# Designing a minibinder for a cupredoxin domain-containing protein

The target is a cupredoxin domain-containing protein from Alphaproteobacteria.

Target sequence: MAFGVCAAWAADTVTVSQSRRVFDPPQIDIVRGTTVRFVNDDGRLLHQVYTSSPTFSFDSGEQKPGATVEARFDKPGTFTVLCGIHPKMRLSVTVR

Starting minibinder sequence: QLEELLKPFTKEEKEEVKNSPQKRFANHIVNKAFDELGLSEEEREKYKDKMFRVAYRILLKVDLDVEEVKKLRKLIYNYVKEKQ

In silico complex, binder last:
Amino acid sequence: MAFGVCAAWAADTVTVSQSRRVFDPPQIDIVRGTTVRFVNDDGRLLHQVYTSSPTFSFDSGEQKPGATVEARFDKPGTFTVLCGIHPKMRLSVTVR
Amino acid sequence: QLEELLKPFTKEEKEEVKNSPQKRFANHIVNKAFDELGLSEEEREKYKDKMFRVAYRILLKVDLDVEEVKKLRKLIYNYVKEKQ
Repeated sequence: MAFGVCAAWAADTVTVSQSRRVFDPPQIDIVRGTTVRFVNDDGRLLHQVYTSSPTFSFDSGEQKPGATVEARFDKPGTFTVLCGIHPKMRLSVTVR
Repeated sequence: QLEELLKPFTKEEKEEVKNSPQKRFANHIVNKAFDELGLSEEEREKYKDKMFRVAYRILLKVDLDVEEVKKLRKLIYNYVKEKQ
């Protein structure tokens, strides 16, 4: 039970890995207020995470190997997260 | 080499660029090089279209790591420095 109390300190957090020019997983379904943690797990590749929409936008800029970027998704809808370096990298985020 | 990267976009290329995720990162690289040069907004307007074409075309062809981004930024920096 003490370990269940520790969960109350972290809002819902979902981790998405960026490796080998893909987001893994490539789709997530989350509730509003969830923080998504994007980790560049490539050993040498530069990445970026961004989304641009009328209700929610963010942009990490350069995301070096090993770097973590966090974004909290507060608005309902479906958001496409992209990398501007690797155009086939896309993640679908459905927020309820 | 550089001359091919500087050529104006064709109509087809302009259309592809509009919807390309690489447009955003190409602009990022160009702006970082211009920041390092300390360019005014007027000087940026003079060079931005040419340097965007260079950065964008390299992004299409080369898988960028940290060192390749530094090389690209330096290429842009040196081109503009030599023209001033």

All structures and binding effects here are computed predictions, not measurements.

## Helix 3 and the binder's interface loop

Trial 1. F25M and D65E together would impair recognition of the target. True?

Result: Not true; predicted recognition stays steady. In helix 3, Met25 keeps phenylalanine's contacts with target Glu62 and Ile85, trading Gly84 for Gln48. In the loop, Glu65 retains aspartate's salt bridge to target Arg44. Both replacements preserve the side chain's character, which may explain the tie. Neither is kept.

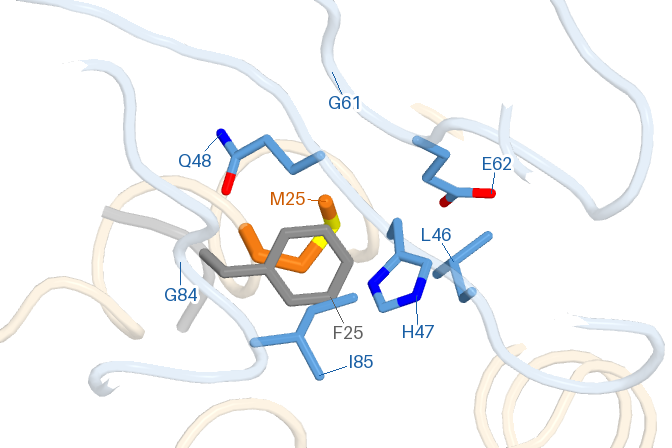
F25M near target Gln48, Glu62, Gly84 and Ile85, with the old side chain gray, the new one orange and target residues blue. In every panel, a dashed line is a polar contact in that particular model; only those that persist from model to model count as bonds in the text.

Trial 2. How does L64M affect this binder compared with the working design?

Result: It probably outperforms it. This loop position keeps its backbone hydrogen bond to target Leu46, and methionine adds a contact with target Ile85. Its longer, flexible side chain seems to reach a hydrophobic surface that leucine misses. L64M is carried forward.

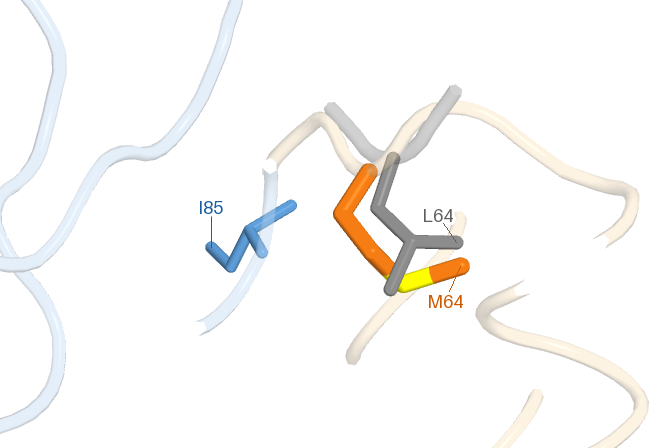
L64M beside target Ile85.

Trial 3. Where does the K32Q variant stand relative to the working design?

Result: Behind it in predicted binding. Lys32, in helix 3, only grazes target Glu62, while glutamine forms a hydrogen bond with it. A positive charge near this acidic residue may be worth more than a neutral bond. Lys32 stays.

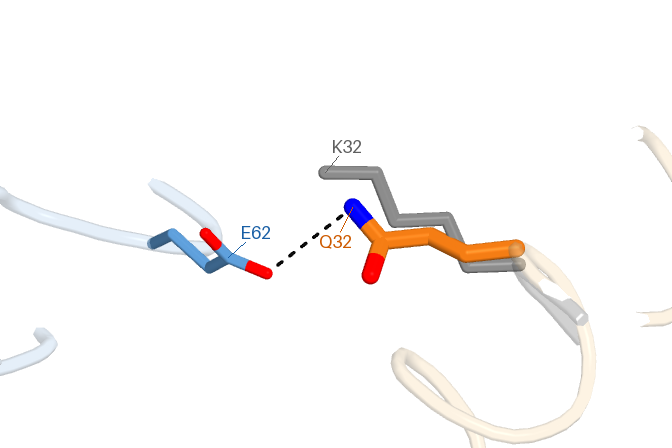
K32Q beside target Glu62.

Trial 4. Imagine the working design with R24H and M64A. How would its affinity compare?

Result: Much lower predicted affinity, with no reliable placement on the target. Arg24, in helix 3, lies against target Tyr50 and forms a salt bridge with Asp59; histidine is shorter and mostly neutral. Alanine lacks Met64's reach toward target Ile85. Either loss could matter, and both replacements are dropped.

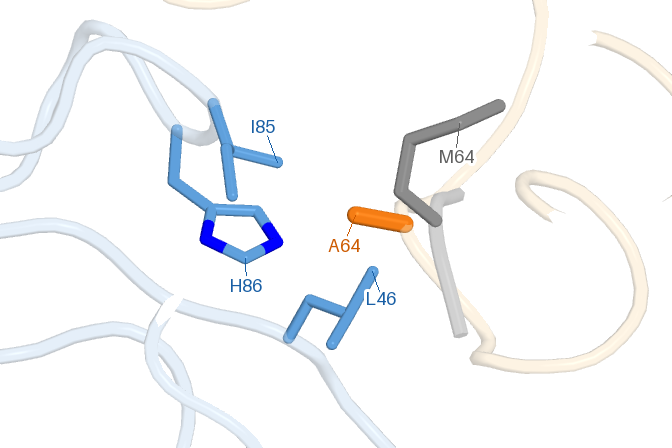
M64A near target Leu46, Ile85 and His86.

Trial 5. F25Y would impair recognition of the target. True?

Result: True; predicted recognition is severely impaired, and no convincing complex emerges. Phe25 nestles among target Gln48, Glu62, Gly84 and Ile85. Tyrosine adds only a hydroxyl, but that group needs space and a hydrogen-bond partner, which these surroundings may not offer. Phe25 stays.

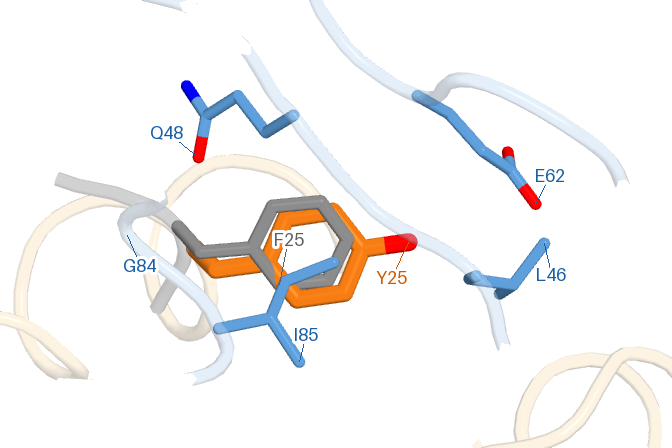
F25Y among target Leu46, Gln48, Glu62, Gly84 and Ile85.

## The start of helix 5 and the face of helix 3

Trial 6. How does V66E affect the binder?

Result: It probably outperforms the working design by a wide margin. Val66, at the start of helix 5, touches only target Leu46. Glutamate keeps that contact, extends to target Lys64 and Pro65, and forms a salt bridge with the lysine. Greater reach and complementary charge plausibly both help. V66E joins the working design.

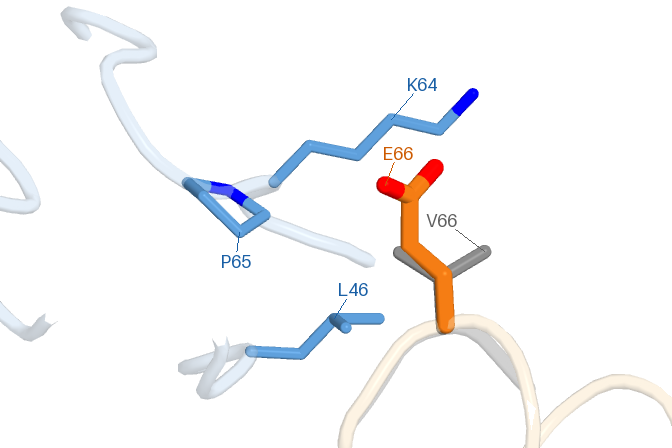
V66E near target Leu46, Lys64 and Pro65.

Trial 7. Where does a variant with K14R and F25Y stand?

Result: Far behind the working design in predicted binding, with its position on the target uncertain. Lys14, in helix 2, has no lasting target contact, whereas Phe25 is central and now also makes a backbone hydrogen bond to target Gln48. Suspicion falls on the tyrosine, though this pair cannot isolate it. Neither is kept.

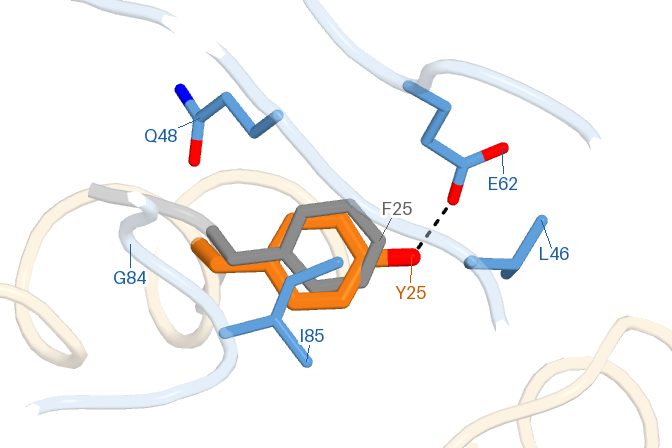
F25Y, one of the paired replacements, near target Gln48, Glu62, Gly84 and Ile85.

Trial 8. Imagine the working design with F25Y alone. How would its affinity compare?

Result: Much lower predicted affinity, again without a dependable binding arrangement. The tyrosine is enough to cause the setback without K14R, so the gain from Glu66 apparently does not make up for disturbing Phe25's site. The working design is unchanged.

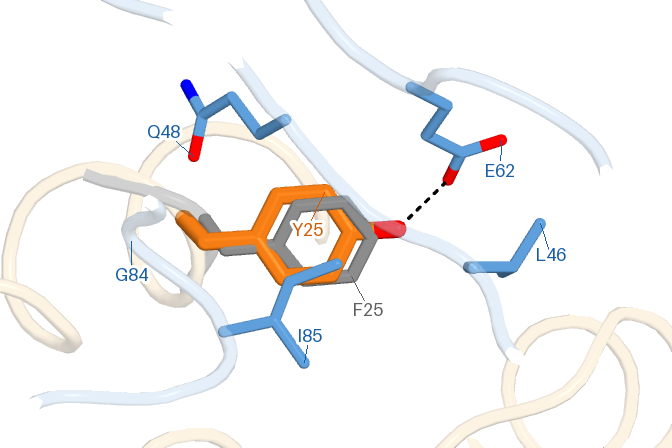
F25Y alone, with target Leu46, Gln48, Glu62, Gly84 and Ile85.

Trial 9. P21Y would impair recognition of the target. True?

Result: True; predicted recognition suffers greatly, and the binder cannot be placed with confidence. Its Pro21, early in helix 3, rests against target Tyr50 and Pro87. Tyrosine may be too bulky here, and it also gives up proline's backbone rigidity. Pro21 stays.

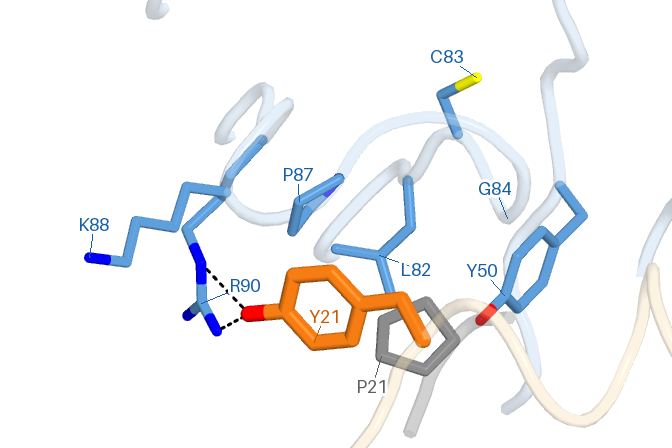
P21Y near target Tyr50, Leu82, Gly84 and Pro87.

## The interface loop and the charged contacts

Trial 10. How does M64L affect the binder?

Result: It probably underperforms the working design by a wide margin. Leucine keeps the backbone bond to target Leu46 but loses the Ile85 contact, and the binder's Gln22 loses its hydrogen bond to the Ile85 backbone. This reversal supports the value of methionine's reach. Met64 stays.

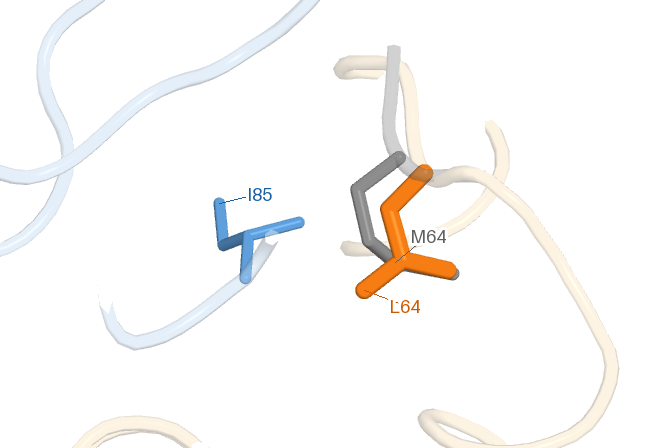
M64L beside target Ile85.

Trial 11. Where does a variant with D63E and E66R stand?

Result: Far behind in predicted binding. In the loop, Glu63 preserves aspartate's salt bridge to target Arg21, contact with Leu45 and hydrogen bond to His86. Arg66 loses the salt bridge to target Lys64 and the contacts with Leu46 and Pro65, while the binder's Phe25 loses side-chain contact with target Gln48. Placing like charges together is the likelier cause, though neither replacement is tested alone. Both are dropped.

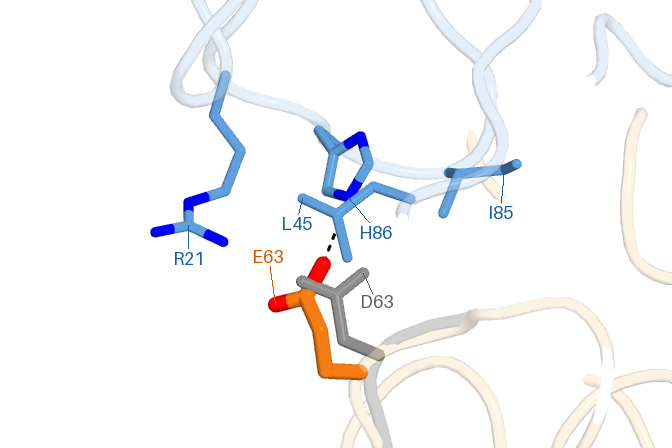
D63E near target Arg21, Leu45, Ile85 and His86.

Trial 12. Imagine the working design with R24L. How would its affinity compare?

Result: Much lower predicted affinity, with no trustworthy complex. Leucine might cover part of target Tyr50, but it cannot replace arginine's salt bridge to target Asp59. In line with the earlier variant carrying histidine, this suggests that the position needs a long, positive side chain. Arg24 stays.

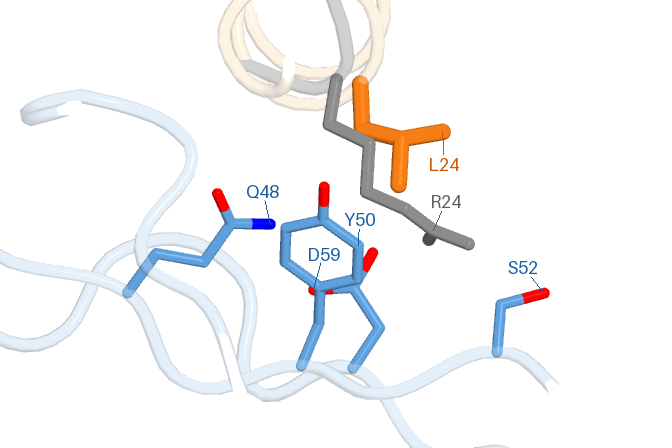
R24L near target Gln48, Tyr50, Ser52 and Asp59.

Trial 13. D65W would impair recognition of the target. True?

Result: True; predicted recognition is greatly impaired. Tryptophan touches target Arg44 and Leu45 but gives up aspartate's salt bridge to Arg44. Elsewhere, the binder's Glu66 loses its bridge to target Lys64 and its Pro21 leaves target Tyr50. A new bridge from binder Arg73 to target Glu62 apparently cannot compensate. Asp65 stays.

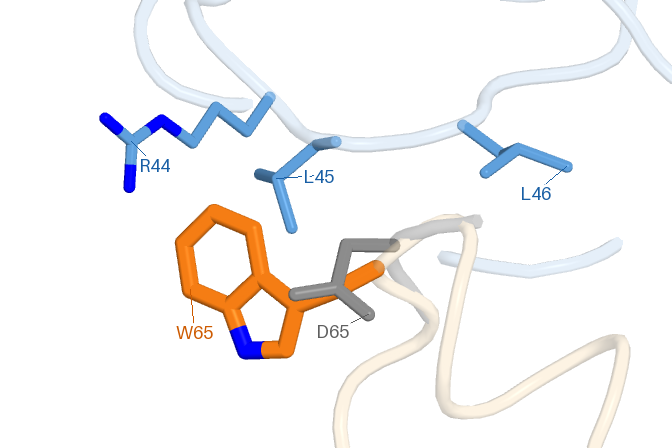
D65W near target Arg44, Leu45 and Leu46.

Trial 14. How does D65V affect the binder?

Result: It probably underperforms the working design. Valine also touches target Arg44 and Leu45 without a salt bridge. The binder's Asp63 loses its bond to target His86, although its Leu59 and Arg73 gain contacts with target Ile85 and Glu62, respectively. Since small and large hydrophobic residues both fall behind, the missing negative charge is the likely common cause. D65V is dropped.

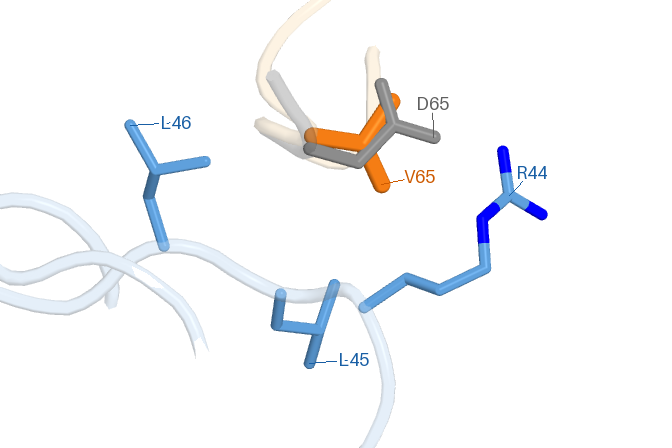
D65V near target Arg44, Leu45 and Leu46.

## Across helices 3, 4 and 5

Trial 15. Where does a variant with F25Y and V69A stand?

Result: Ahead of the working design in predicted binding. Tyr25 keeps the backbone bond to target Gln48 and the contacts with Glu62 and Ile85, and adds hydrogen bonds to Glu62 and, backbone to backbone, Gly84. The gain comes despite the binder's His28, Asp63 and Met64 losing links to target Glu62, His86 and Ile85, respectively.

In helix 5, both Val69 and Ala69 only brush target Leu46 and Glu62, so their contacts explain little. Yet F25Y alone fares badly in the same working design, which suggests that the smaller alanine makes room for tyrosine. V69A is not tested alone. Both are carried forward.

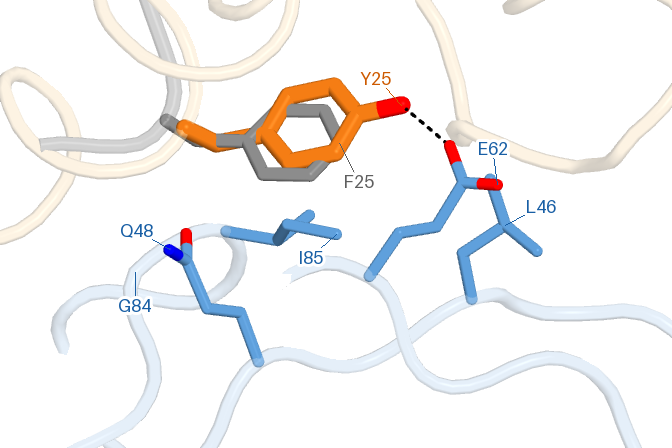
F25Y, in the variant that also carries V69A, near target Gln48, Glu62, Gly84 and Ile85.

Trial 16. Imagine the working design with L59A. How would its affinity compare?

Result: Lower predicted affinity. Leu59, in helix 4, lightly touches target Gly84 and Ile85, while alanine has no lasting contact. The binder's Gln22 and Tyr25 lose their bonds to the backbone of that target loop, although Asp63 and Met64 regain their links to target His86 and Ile85. Leucine may help hold its neighbours in place, and it stays.

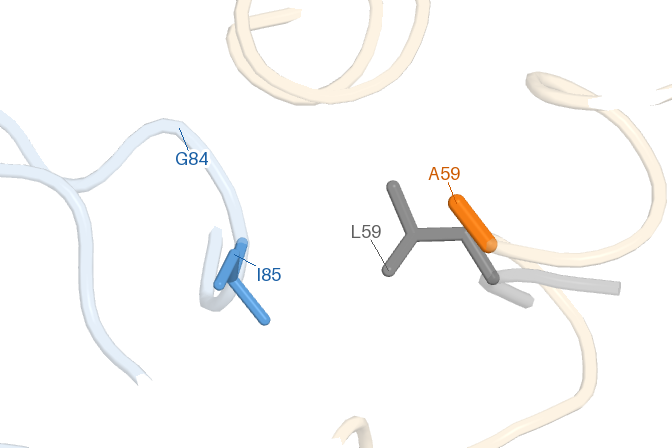
L59A near target Gly84 and Ile85.

Trial 17. E36K and K83N together would impair recognition of the target. True?

Result: Not true; predicted recognition stays steady. Neither position 36 in helix 3 nor position 83 in helix 5 has a lasting target contact before or after, which probably explains why the charge changes matter little. Neither is kept.

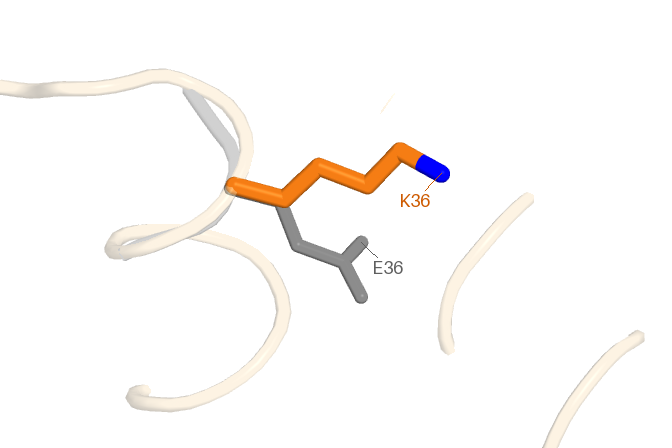
E36K, with no target residue close enough to be drawn.

## The whole interface

The best design comes from trial 15 and carries F25Y, L64M, V66E and V69A. It is predicted to bind far better than the starting design, with a confidently modelled interface.

Final sequence: QLEELLKPFTKEEKEEVKNSPQKRYANHIVNKAFDELGLSEEEREKYKDKMFRVAYRILLKVDMDEEEAKKLRKLIYNYVKEKQ

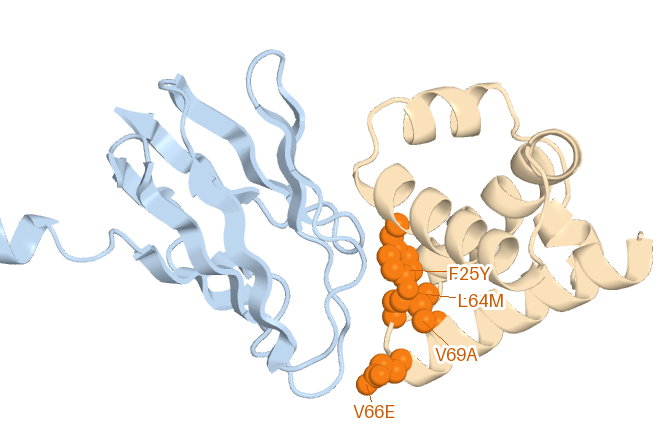
The final complex, with the target pale blue, the binder pale orange and side chains that differ from the start as orange spheres.

On the binder's helix 3, the predictions favor compact Pro21 against target Tyr50 and Pro87, Gln22 bonding to the target's Ile85 backbone, and positive Arg24 and Lys32 facing target Asp59 and Glu62. Binder position 25 suits a sizeable side chain against target Glu62 and Ile85, with tyrosine favored only alongside Ala69. Leu59 appears to support this region.

In the binder's loop, they favor acidic residues at 63 and 65 facing target Arg21 and Arg44, and methionine at 64, whose backbone bonds to target Leu46. Just beyond, Glu66 suits target Lys64 and Pro65. The final model no longer shows the Met64 contact with Ile85 or the Glu66 salt bridge, so those explanations remain tentative.

The predictions disfavor neutralizing the binder's charges at 24, 32 or 65, placing a bulky ring at 21, returning to leucine at 64, and introducing Tyr25 while Val69 remains. A positive charge at 66 is probably best avoided too.